# Mutating a nanobody against arsenate reductase

The starting design was a 125-residue nanobody that met its target, an arsenate reductase from Alphaproteobacteria, through all three CDR loops. All effects on binding described here, like the structures themselves, came from computer prediction rather than experiment.

Target sequence: MEYSLIYYPKCSTCVKGLALLHEHGMKPQLINYMTEGLSETQIAQIGRMIGSVRAIIREKTAIEKGVELDQSDDALIAAIVSDLSLLQRPILIKVDEAIVGRPIEAMLALK

Starting nanobody: QVQLQESGGGLVQAGGSLRLSCAASGRTSSNYIMGWFRKAPGKEREFVAAINLLDGRTYYADSVKGRFAFSRDNAKNTVYLQMNSLKPEDTAVYYCVAGHAFPVRPEDPERYYYWGQGTQVTVSS

A model of the two together, with the target as the first chain:
Amino acid sequence: MEYSLIYYPKCSTCVKGLALLHEHGMKPQLINYMTEGLSETQIAQIGRMIGSVRAIIREKTAIEKGVELDQSDDALIAAIVSDLSLLQRPILIKVDEAIVGRPIEAMLALK
Amino acid sequence: QVQLQESGGGLVQAGGSLRLSCAASGRTSSNYIMGWFRKAPGKEREFVAAINLLDGRTYYADSVKGRFAFSRDNAKNTVYLQMNSLKPEDTAVYYCVAGHAFPVRPEDPERYYYWGQGTQVTVSS
């Protein structure tokens, strides 16, 4: 079963999460979203797979940048597209399912 | 798992056209990117074209841009590659491929999980 991992290589949680996945025989395709980019449609789909757009926002970063967290899903998605540093990571994706790796062990549910 | 079935290959004269089809079955999803690679004797596998089924974006190798075009039938999980103005250098085995829709490197063969059996395209001078 093929996996994709949305990750940032300078993020320690992402590095630790990837190591945990490898330890359990999961070998995701890596998407360094900060350099490769994600479209608005891709971000919206991640929100749908997780069931919450709020759950894919880095709340502390959003507060620091003056982004209101109580906005509509569409407004939050637009904010993330405009500034990908707002996107929570890592995110493990398996076909139609996704989970935020915080804590990193949560991603093992998709094994 | 996903199974990919190619069709539409064959022999055609230079300047002619063919339409390749790739039907996906099994555990299919709109979260896939689907596409084509080709392999000619003595050459490495070459990216041809891909379509991201999630957002409809298409990608083409420079060597085929303007001559090849995608279309799709989402209800049948099938993509089509219309190949026009064919040249002898287009002669190859064409493989349908599928991977997850979130790649930003469609030309990288390692990003694709599923590969078809291949269909021969031969363009005579």

Numbering ran sequentially along each chain, without an antibody scheme. In CDR1, Ser29 and Asn31 hydrogen-bonded to target Asp96. In CDR2, Leu54 lay against the target helix bearing Thr41, Gln42 and Gln45. CDR3 set Phe102 between that helix and target Ile93, and also reached target Glu2, Gln29, Glu36 and Val95.

## Step 1: Pro103 to Asn

Pro103, in CDR3, only grazed target Ile31. In simulations of the complex, the Asn variant was predicted to bind far more favorably than the starting design, and it became the current lead.

Asn103 touched Ile31 just as lightly, while the binder's His100 gained packing against target Ser4. The contacts hardly explained so large a gain; removing proline's ring may have let the loop settle better.

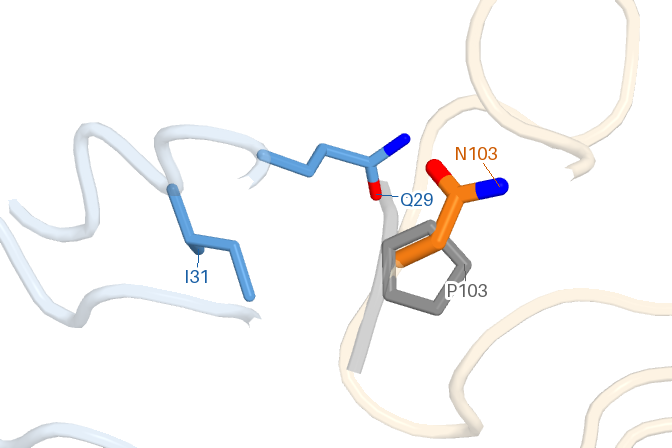
Pro103 to Asn near target Gln29 and Ile31, with the old side chain gray, the new one orange and target residues blue. Only one of the repeated predictions is pictured each time, with dashes for its possible hydrogen bonds; the text goes by what most predictions agree on, which may be fewer bonds.

## Step 2: Tyr32 to Trp and Asn52 to Leu

Tyr32 in CDR1 hydrogen-bonded to and packed against target Glu2, while Asn52 in CDR2 brushed target Gln42. Together, the mutations were a major setback for predicted binding and were dropped.

No reliable pose emerged. Losing the tyrosine hydroxyl may have mattered, but the two effects could not be separated.

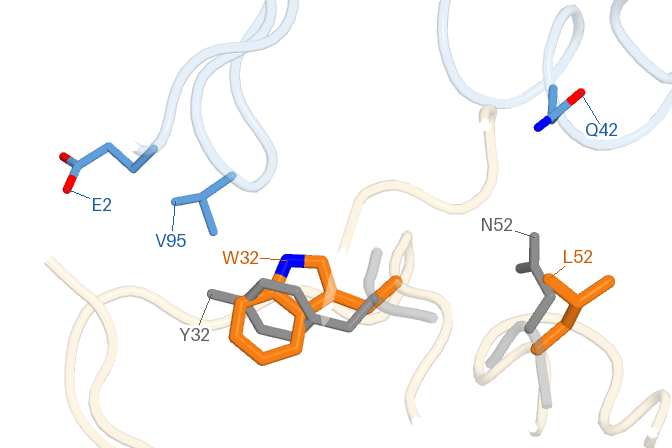
Tyr32 to Trp and Asn52 to Leu, with target Glu2, Gln42 and Val95.

## Step 3: His100 to Arg

His100 in CDR3 rested against target Glu2, Ser4, Ile93 and Lys94. Introducing Arg sharply lowered predicted binding, so histidine stayed.

The variant could not be placed with confidence. A long, positive side chain probably fitted poorly where a compact ring had lain on the target's strands, close to its lysine.

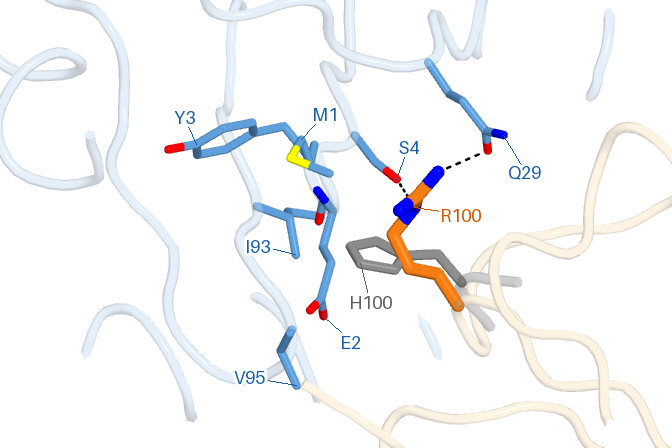
His100 to Arg, with target Glu2, Ser4, Ile93 and Val95 among the residues drawn.

## Step 4: Arg27 to Gly

Arg27 in CDR1 leaned on target Val95. The binder with Gly was expected to bind about as avidly as the current lead, which was retained.

Gly27 made no lasting contact, suggesting that the arginine's packing had contributed little.

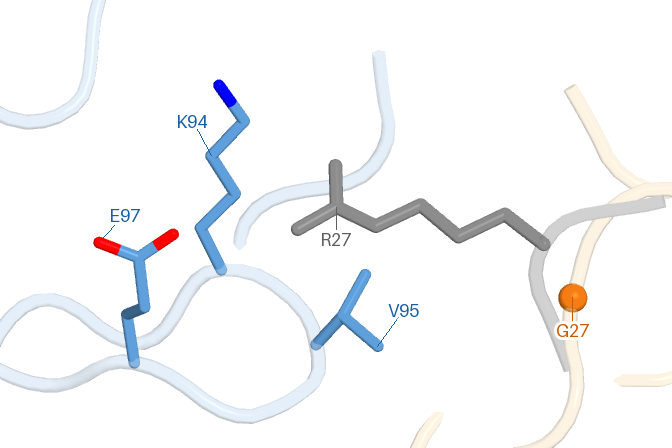
Arg27 to Gly near target Lys94, Val95 and Glu97.

## Step 5: Leu54 to Phe and Arg105 to Asp

Leu54 covered target Thr41, Gln42 and Gln45, and Arg105 in CDR3 packed on target Glu36. Predicted affinity was severely compromised, and neither mutation was kept.

The complex had no dependable pose. A rigid ring might have crowded the helix, or Asp105 might have repelled the glutamate.

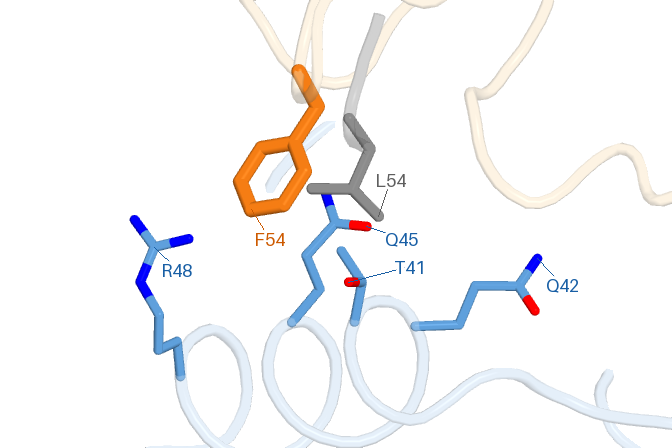
Leu54 to Phe beside target Thr41, Gln42, Gln45 and Arg48.

## Step 6: Tyr32 to Asn and Tyr113 to Arg

Both tyrosines contacted target Glu2; Tyr113, in CDR3, also packed on target Gln29 and hydrogen-bonded to the backbone of target Tyr3. On this prediction, the pair made binding much weaker and was set aside.

No convincing arrangement was found. Removing two rings from around Glu2 may have left that edge unsupported.

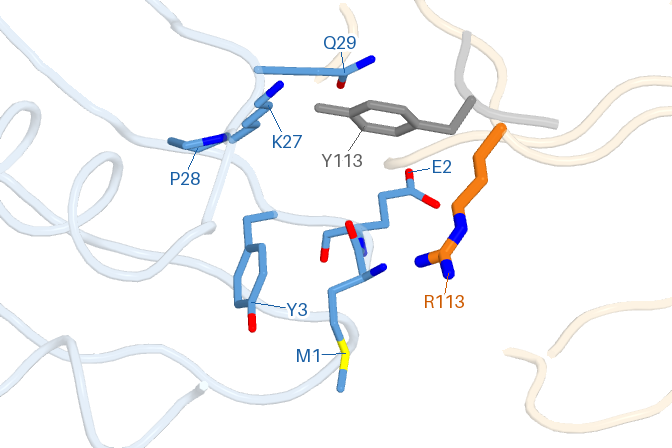
Tyr113 to Arg, with nearby target residues including Glu2, Tyr3 and Gln29.

## Step 7: Phe102 to Tyr

Phe102 sat among target Gln42, Gln45, Ile46, Met49 and Ile93. The Tyr variant was predicted to bind less favorably than the current lead, so phenylalanine remained.

Tyr102 kept most of these neighbors, but both it and the binder's Asn31 lost packing against target Gln45. The added hydroxyl was probably awkward in a largely hydrophobic pocket.

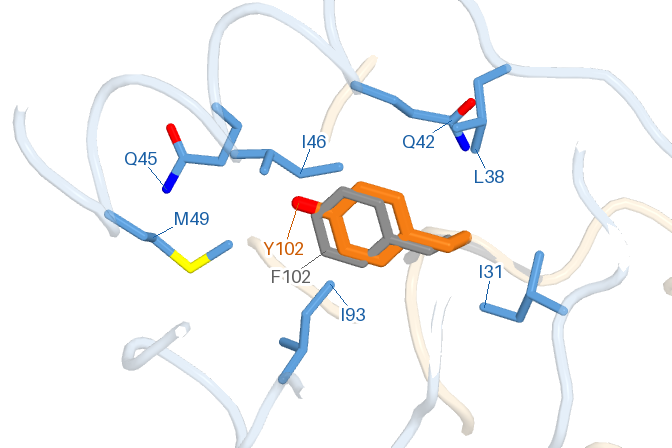
Phe102 to Tyr amid target residues including Gln42, Gln45, Ile46, Met49 and Ile93.

## Step 8: Ile33 to Pro and Asn103 to Pro

Ile33 in CDR1 had no regular target contact, and Asn103 skimmed target Ile31. The two prolines were a large setback for modelled binding and were discarded.

The pose became uncertain. Restoring Pro103 undid the first step, which could account for much of the loss, though Pro33 may also have distorted CDR1.

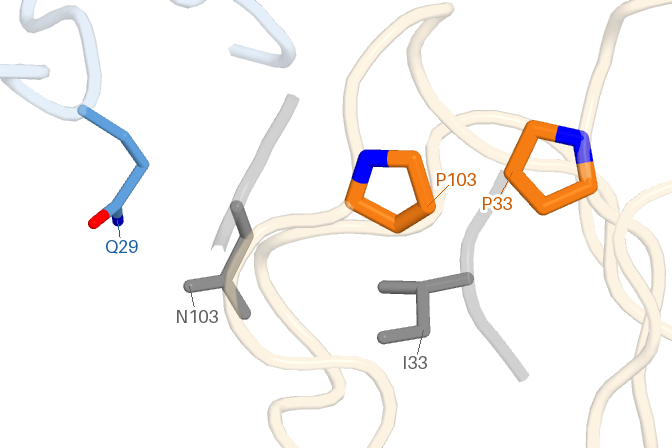
Asn103 to Pro and Ile33 to Pro, with target Gln29.

## Step 9: Tyr113 to Asn

Tyr113 packed on target Glu2 and Gln29 and bonded to the target's Tyr3 backbone. Introducing Asn left predicted binding essentially intact, and the current lead stood.

Asn113 instead hydrogen-bonded to the backbone of target Met1, while the binder's Asp55 gained a hydrogen bond to target Ser39. These may have offset the lost ring.

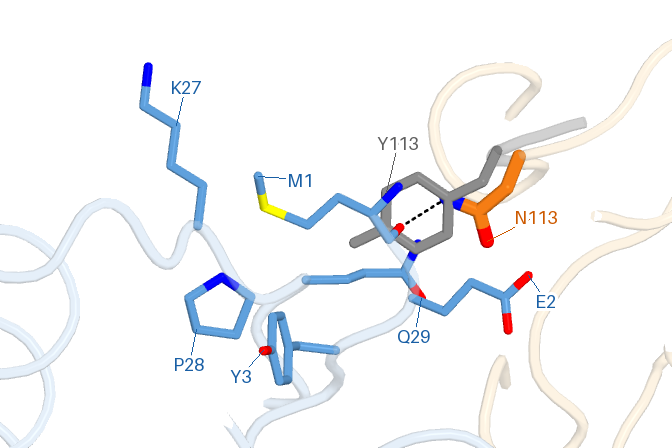
Tyr113 to Asn near target residues including Met1, Glu2, Tyr3 and Gln29.

## Step 10: Leu54 to Thr and Glu110 to Ser

Leu54 lay along the target helix, whereas Glu110 in CDR3 scarcely reached target Gln29. This binder was expected to bind far less avidly than the current lead and went no further.

It lacked a trustworthy pose. Shortening the well-packed leucine seemed the likelier cause, although neither mutation was tested alone.

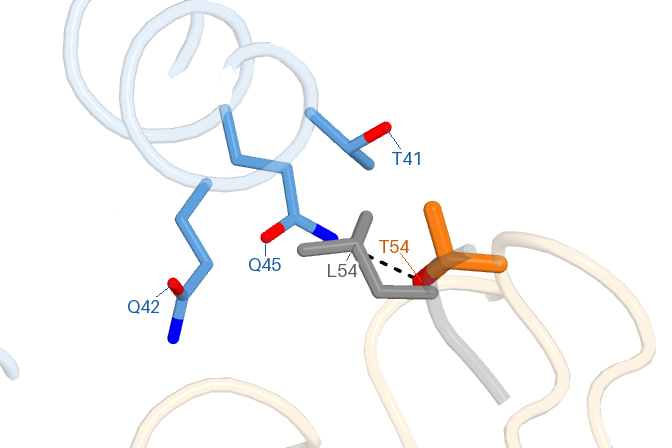
Leu54 to Thr beside target Thr41, Gln42 and Gln45.

## Step 11: Asn31 to Arg and Asn103 to Ser

Asn31 hydrogen-bonded to target Gln45, Asp96 and the Val95 backbone; Asn103 lightly touched target Ile31. Computed affinity was badly compromised, and both asparagines stayed.

No pose was credible. Arginine probably could not reproduce the short amide's close network of bonds, but Ser103 may have shared the responsibility.

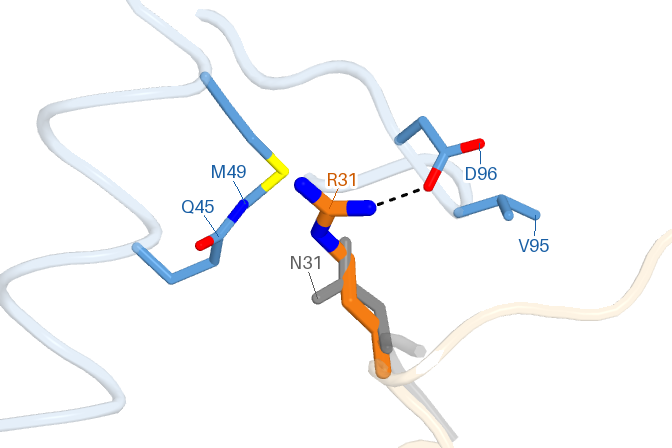
Asn31 to Arg near target Gln45, Met49, Val95 and Asp96.

## Step 12: Tyr113 to His

Tyr113 still contacted target Glu2, Tyr3 and Gln29. On this prediction, His made binding no different to speak of and was not adopted.

His113 kept only the packing on Glu2, suggesting that the tyrosine's backbone hydrogen bond was dispensable.

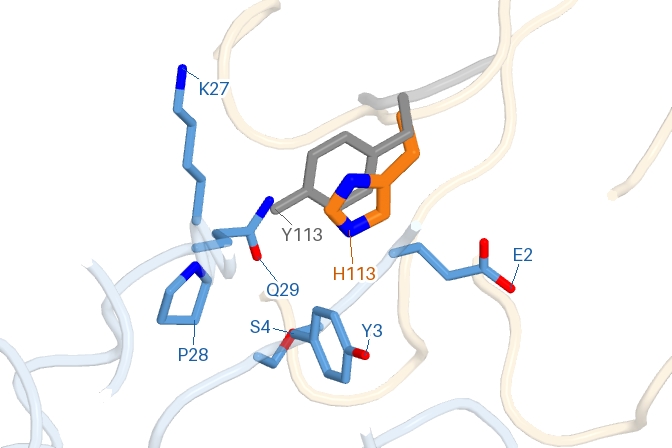
Tyr113 to His near target residues including Glu2, Tyr3, Ser4 and Gln29.

## Step 13: Leu54 to Ser and Arg111 to His

Leu54 packed on the target helix. Arg111 in CDR3 formed a salt bridge with target Glu36 and a backbone hydrogen bond to target Gln29. The variant was predicted to bind far less favorably than the current lead and was dropped.

Its placement was unresolved. Serine offered little hydrophobic surface, and histidine was shorter and mostly uncharged, so either could have hurt.

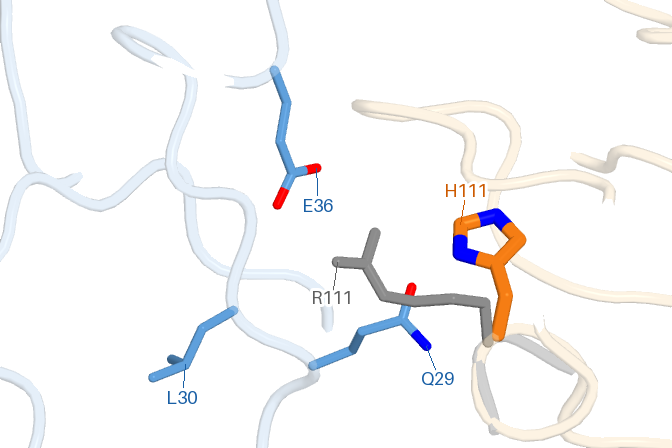
Arg111 to His, laid onto the earlier design's pose, with target Gln29, Leu30 and Glu36.

## Step 14: Leu54 to Phe

Leu54, against target Thr41, Gln42 and Gln45, was now mutated by itself. Phe was a severe setback for predicted binding, so leucine was kept.

Again no reliable pose formed. This mutation was thus enough to explain the loss in step 5, leaving the effect of Asp105 unknown. The helix face seemed to favor leucine's size and shape over hydrophobic bulk as such.

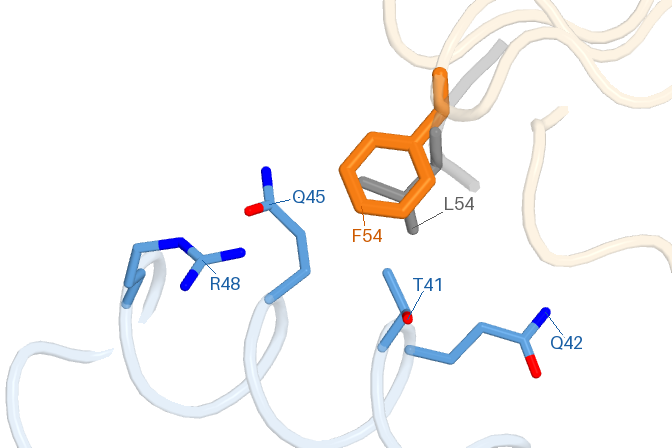
Leu54 to Phe on its own, beside target Thr41, Gln42, Gln45 and Arg48.

## Step 15: Asn103 to Ile

Asn103 had only slight contact with target Ile31. Introducing Ile lowered computed binding, and asparagine remained.

Ile103 grazed target Gln29 instead, and the binder's Arg111 lost its salt bridge to target Glu36. Like proline, branched isoleucine restricts the backbone, which may have disfavored the loop shape that asparagine allowed.

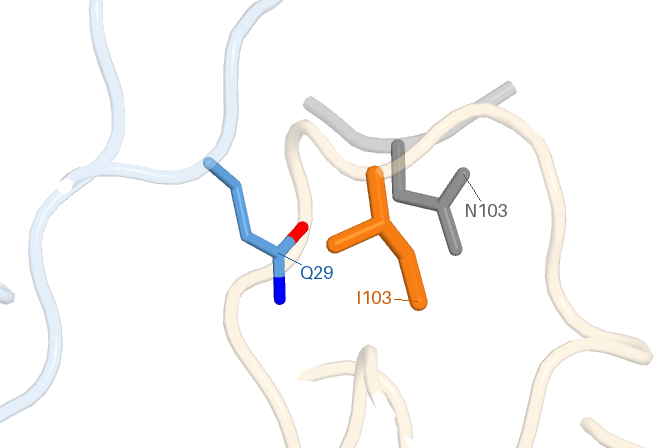
Asn103 to Ile near target Gln29.

## Step 16: Arg111 to Leu

Arg111 paired with target Glu36 and bonded through its backbone to target Gln29. The Leu variant was expected to bind less avidly than the current lead and was not carried forward.

Leu111 merely brushed Gln29, and the binder's His100 lost its packing on target Ser4. The charge pair had probably helped to hold CDR3 in place.

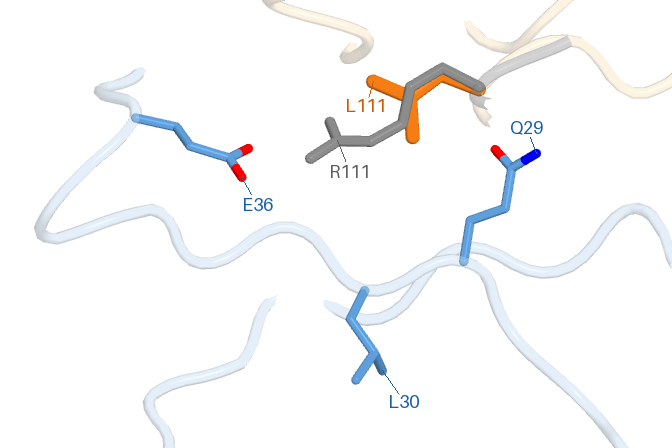
Arg111 to Leu near target Gln29, Leu30 and Glu36.

## Step 17: Asn52 to Ser and Val104 to Met

Asn52 just reached target Gln42, and Val104 in CDR3 packed on target Glu36. Predicted affinity improved, and this variant became the current lead.

Ser52 had no persistent contact, while Met104 stretched across target Glu36 and Gly37. The binder's Asn103 now packed on target Ile31 and made a backbone hydrogen bond to target Gln42. Methionine's reach or the room freed by serine could have helped; neither was isolated.

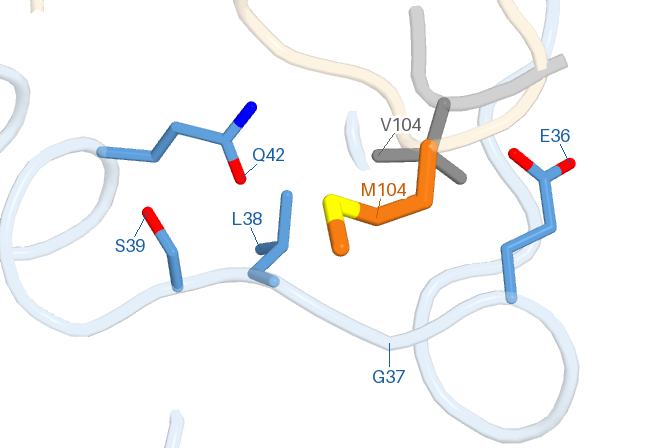
Val104 to Met beside target Glu36, Gly37, Leu38, Ser39 and Gln42.

## Step 18: Arg105 to Lys

Arg105 lay against target Glu36. On this prediction, Lys made binding weaker, so arginine stayed.

Lys105 still packed on Glu36, but the binder's Asn103 lost both new contacts and its Tyr32 lost packing on target Glu2. Since the charge was conserved, arginine's broad guanidinium group may have been supporting the loop.

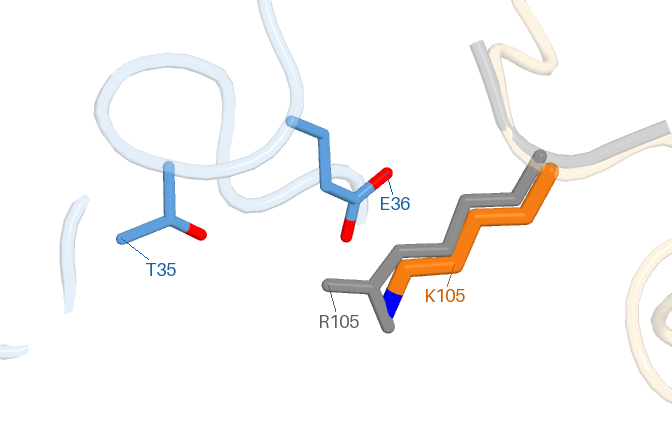
Arg105 to Lys near target Thr35 and Glu36.

## Step 19: Tyr113 to Phe

In the current lead, Tyr113 packed on target Glu2 and Gln29 and hydrogen-bonded to target Ser4, Gln29 and the Tyr3 backbone. The Phe variant was predicted to bind more favorably, and it was carried forward.

Phe113 gave up those hydrogen bonds and packed on target Glu2, Tyr3 and Gln29. Together with the neutral Asn and His results, this suggested that the hydroxyl was unnecessary and that a plain ring could sit more snugly.

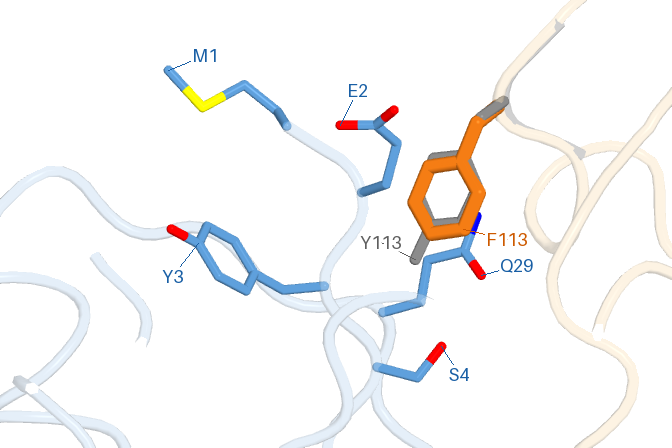
Tyr113 to Phe with target Met1, Glu2, Tyr3, Ser4 and Gln29.

## The final design

The best design overall carried Asn52 to Ser, Pro103 to Asn, Val104 to Met and Tyr113 to Phe. It had a confidently modelled interface and was predicted to bind far better than the starting nanobody.

Final nanobody: QVQLQESGGGLVQAGGSLRLSCAASGRTSSNYIMGWFRKAPGKEREFVAAISLLDGRTYYADSVKGRFAFSRDNAKNTVYLQMNSLKPEDTAVYYCVAGHAFNMRPEDPERYFYWGQGTQVTVSS

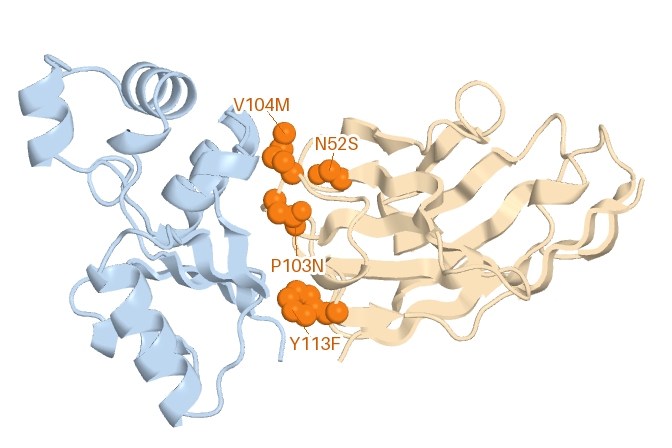
The whole final complex, with the target pale blue, the binder pale orange and side chains differing from the start as orange spheres.

## What the target wanted from a binder

The predictions favored a core of binder Phe102 in the hydrophobic pocket by target Ile46, Met49 and Ile93, Leu54 on the adjoining helix, and His100 against the strands. Around target Glu36 they favored arginines at binder positions 105 and 111, with Met104 supported only alongside Ser52. Position 103 did best with small, polar Asn, and the tolerant position 113 with Phe. Binder Asn31 and Tyr32 seemed worth preserving, though they were only mutated together with other positions, while Arg27 was dispensable.

The predictions argued against a hydroxyl at binder position 102, Phe at 54, Arg at 100, Pro or Ile at 103, Lys at 105 and loss of the salt bridge from 111.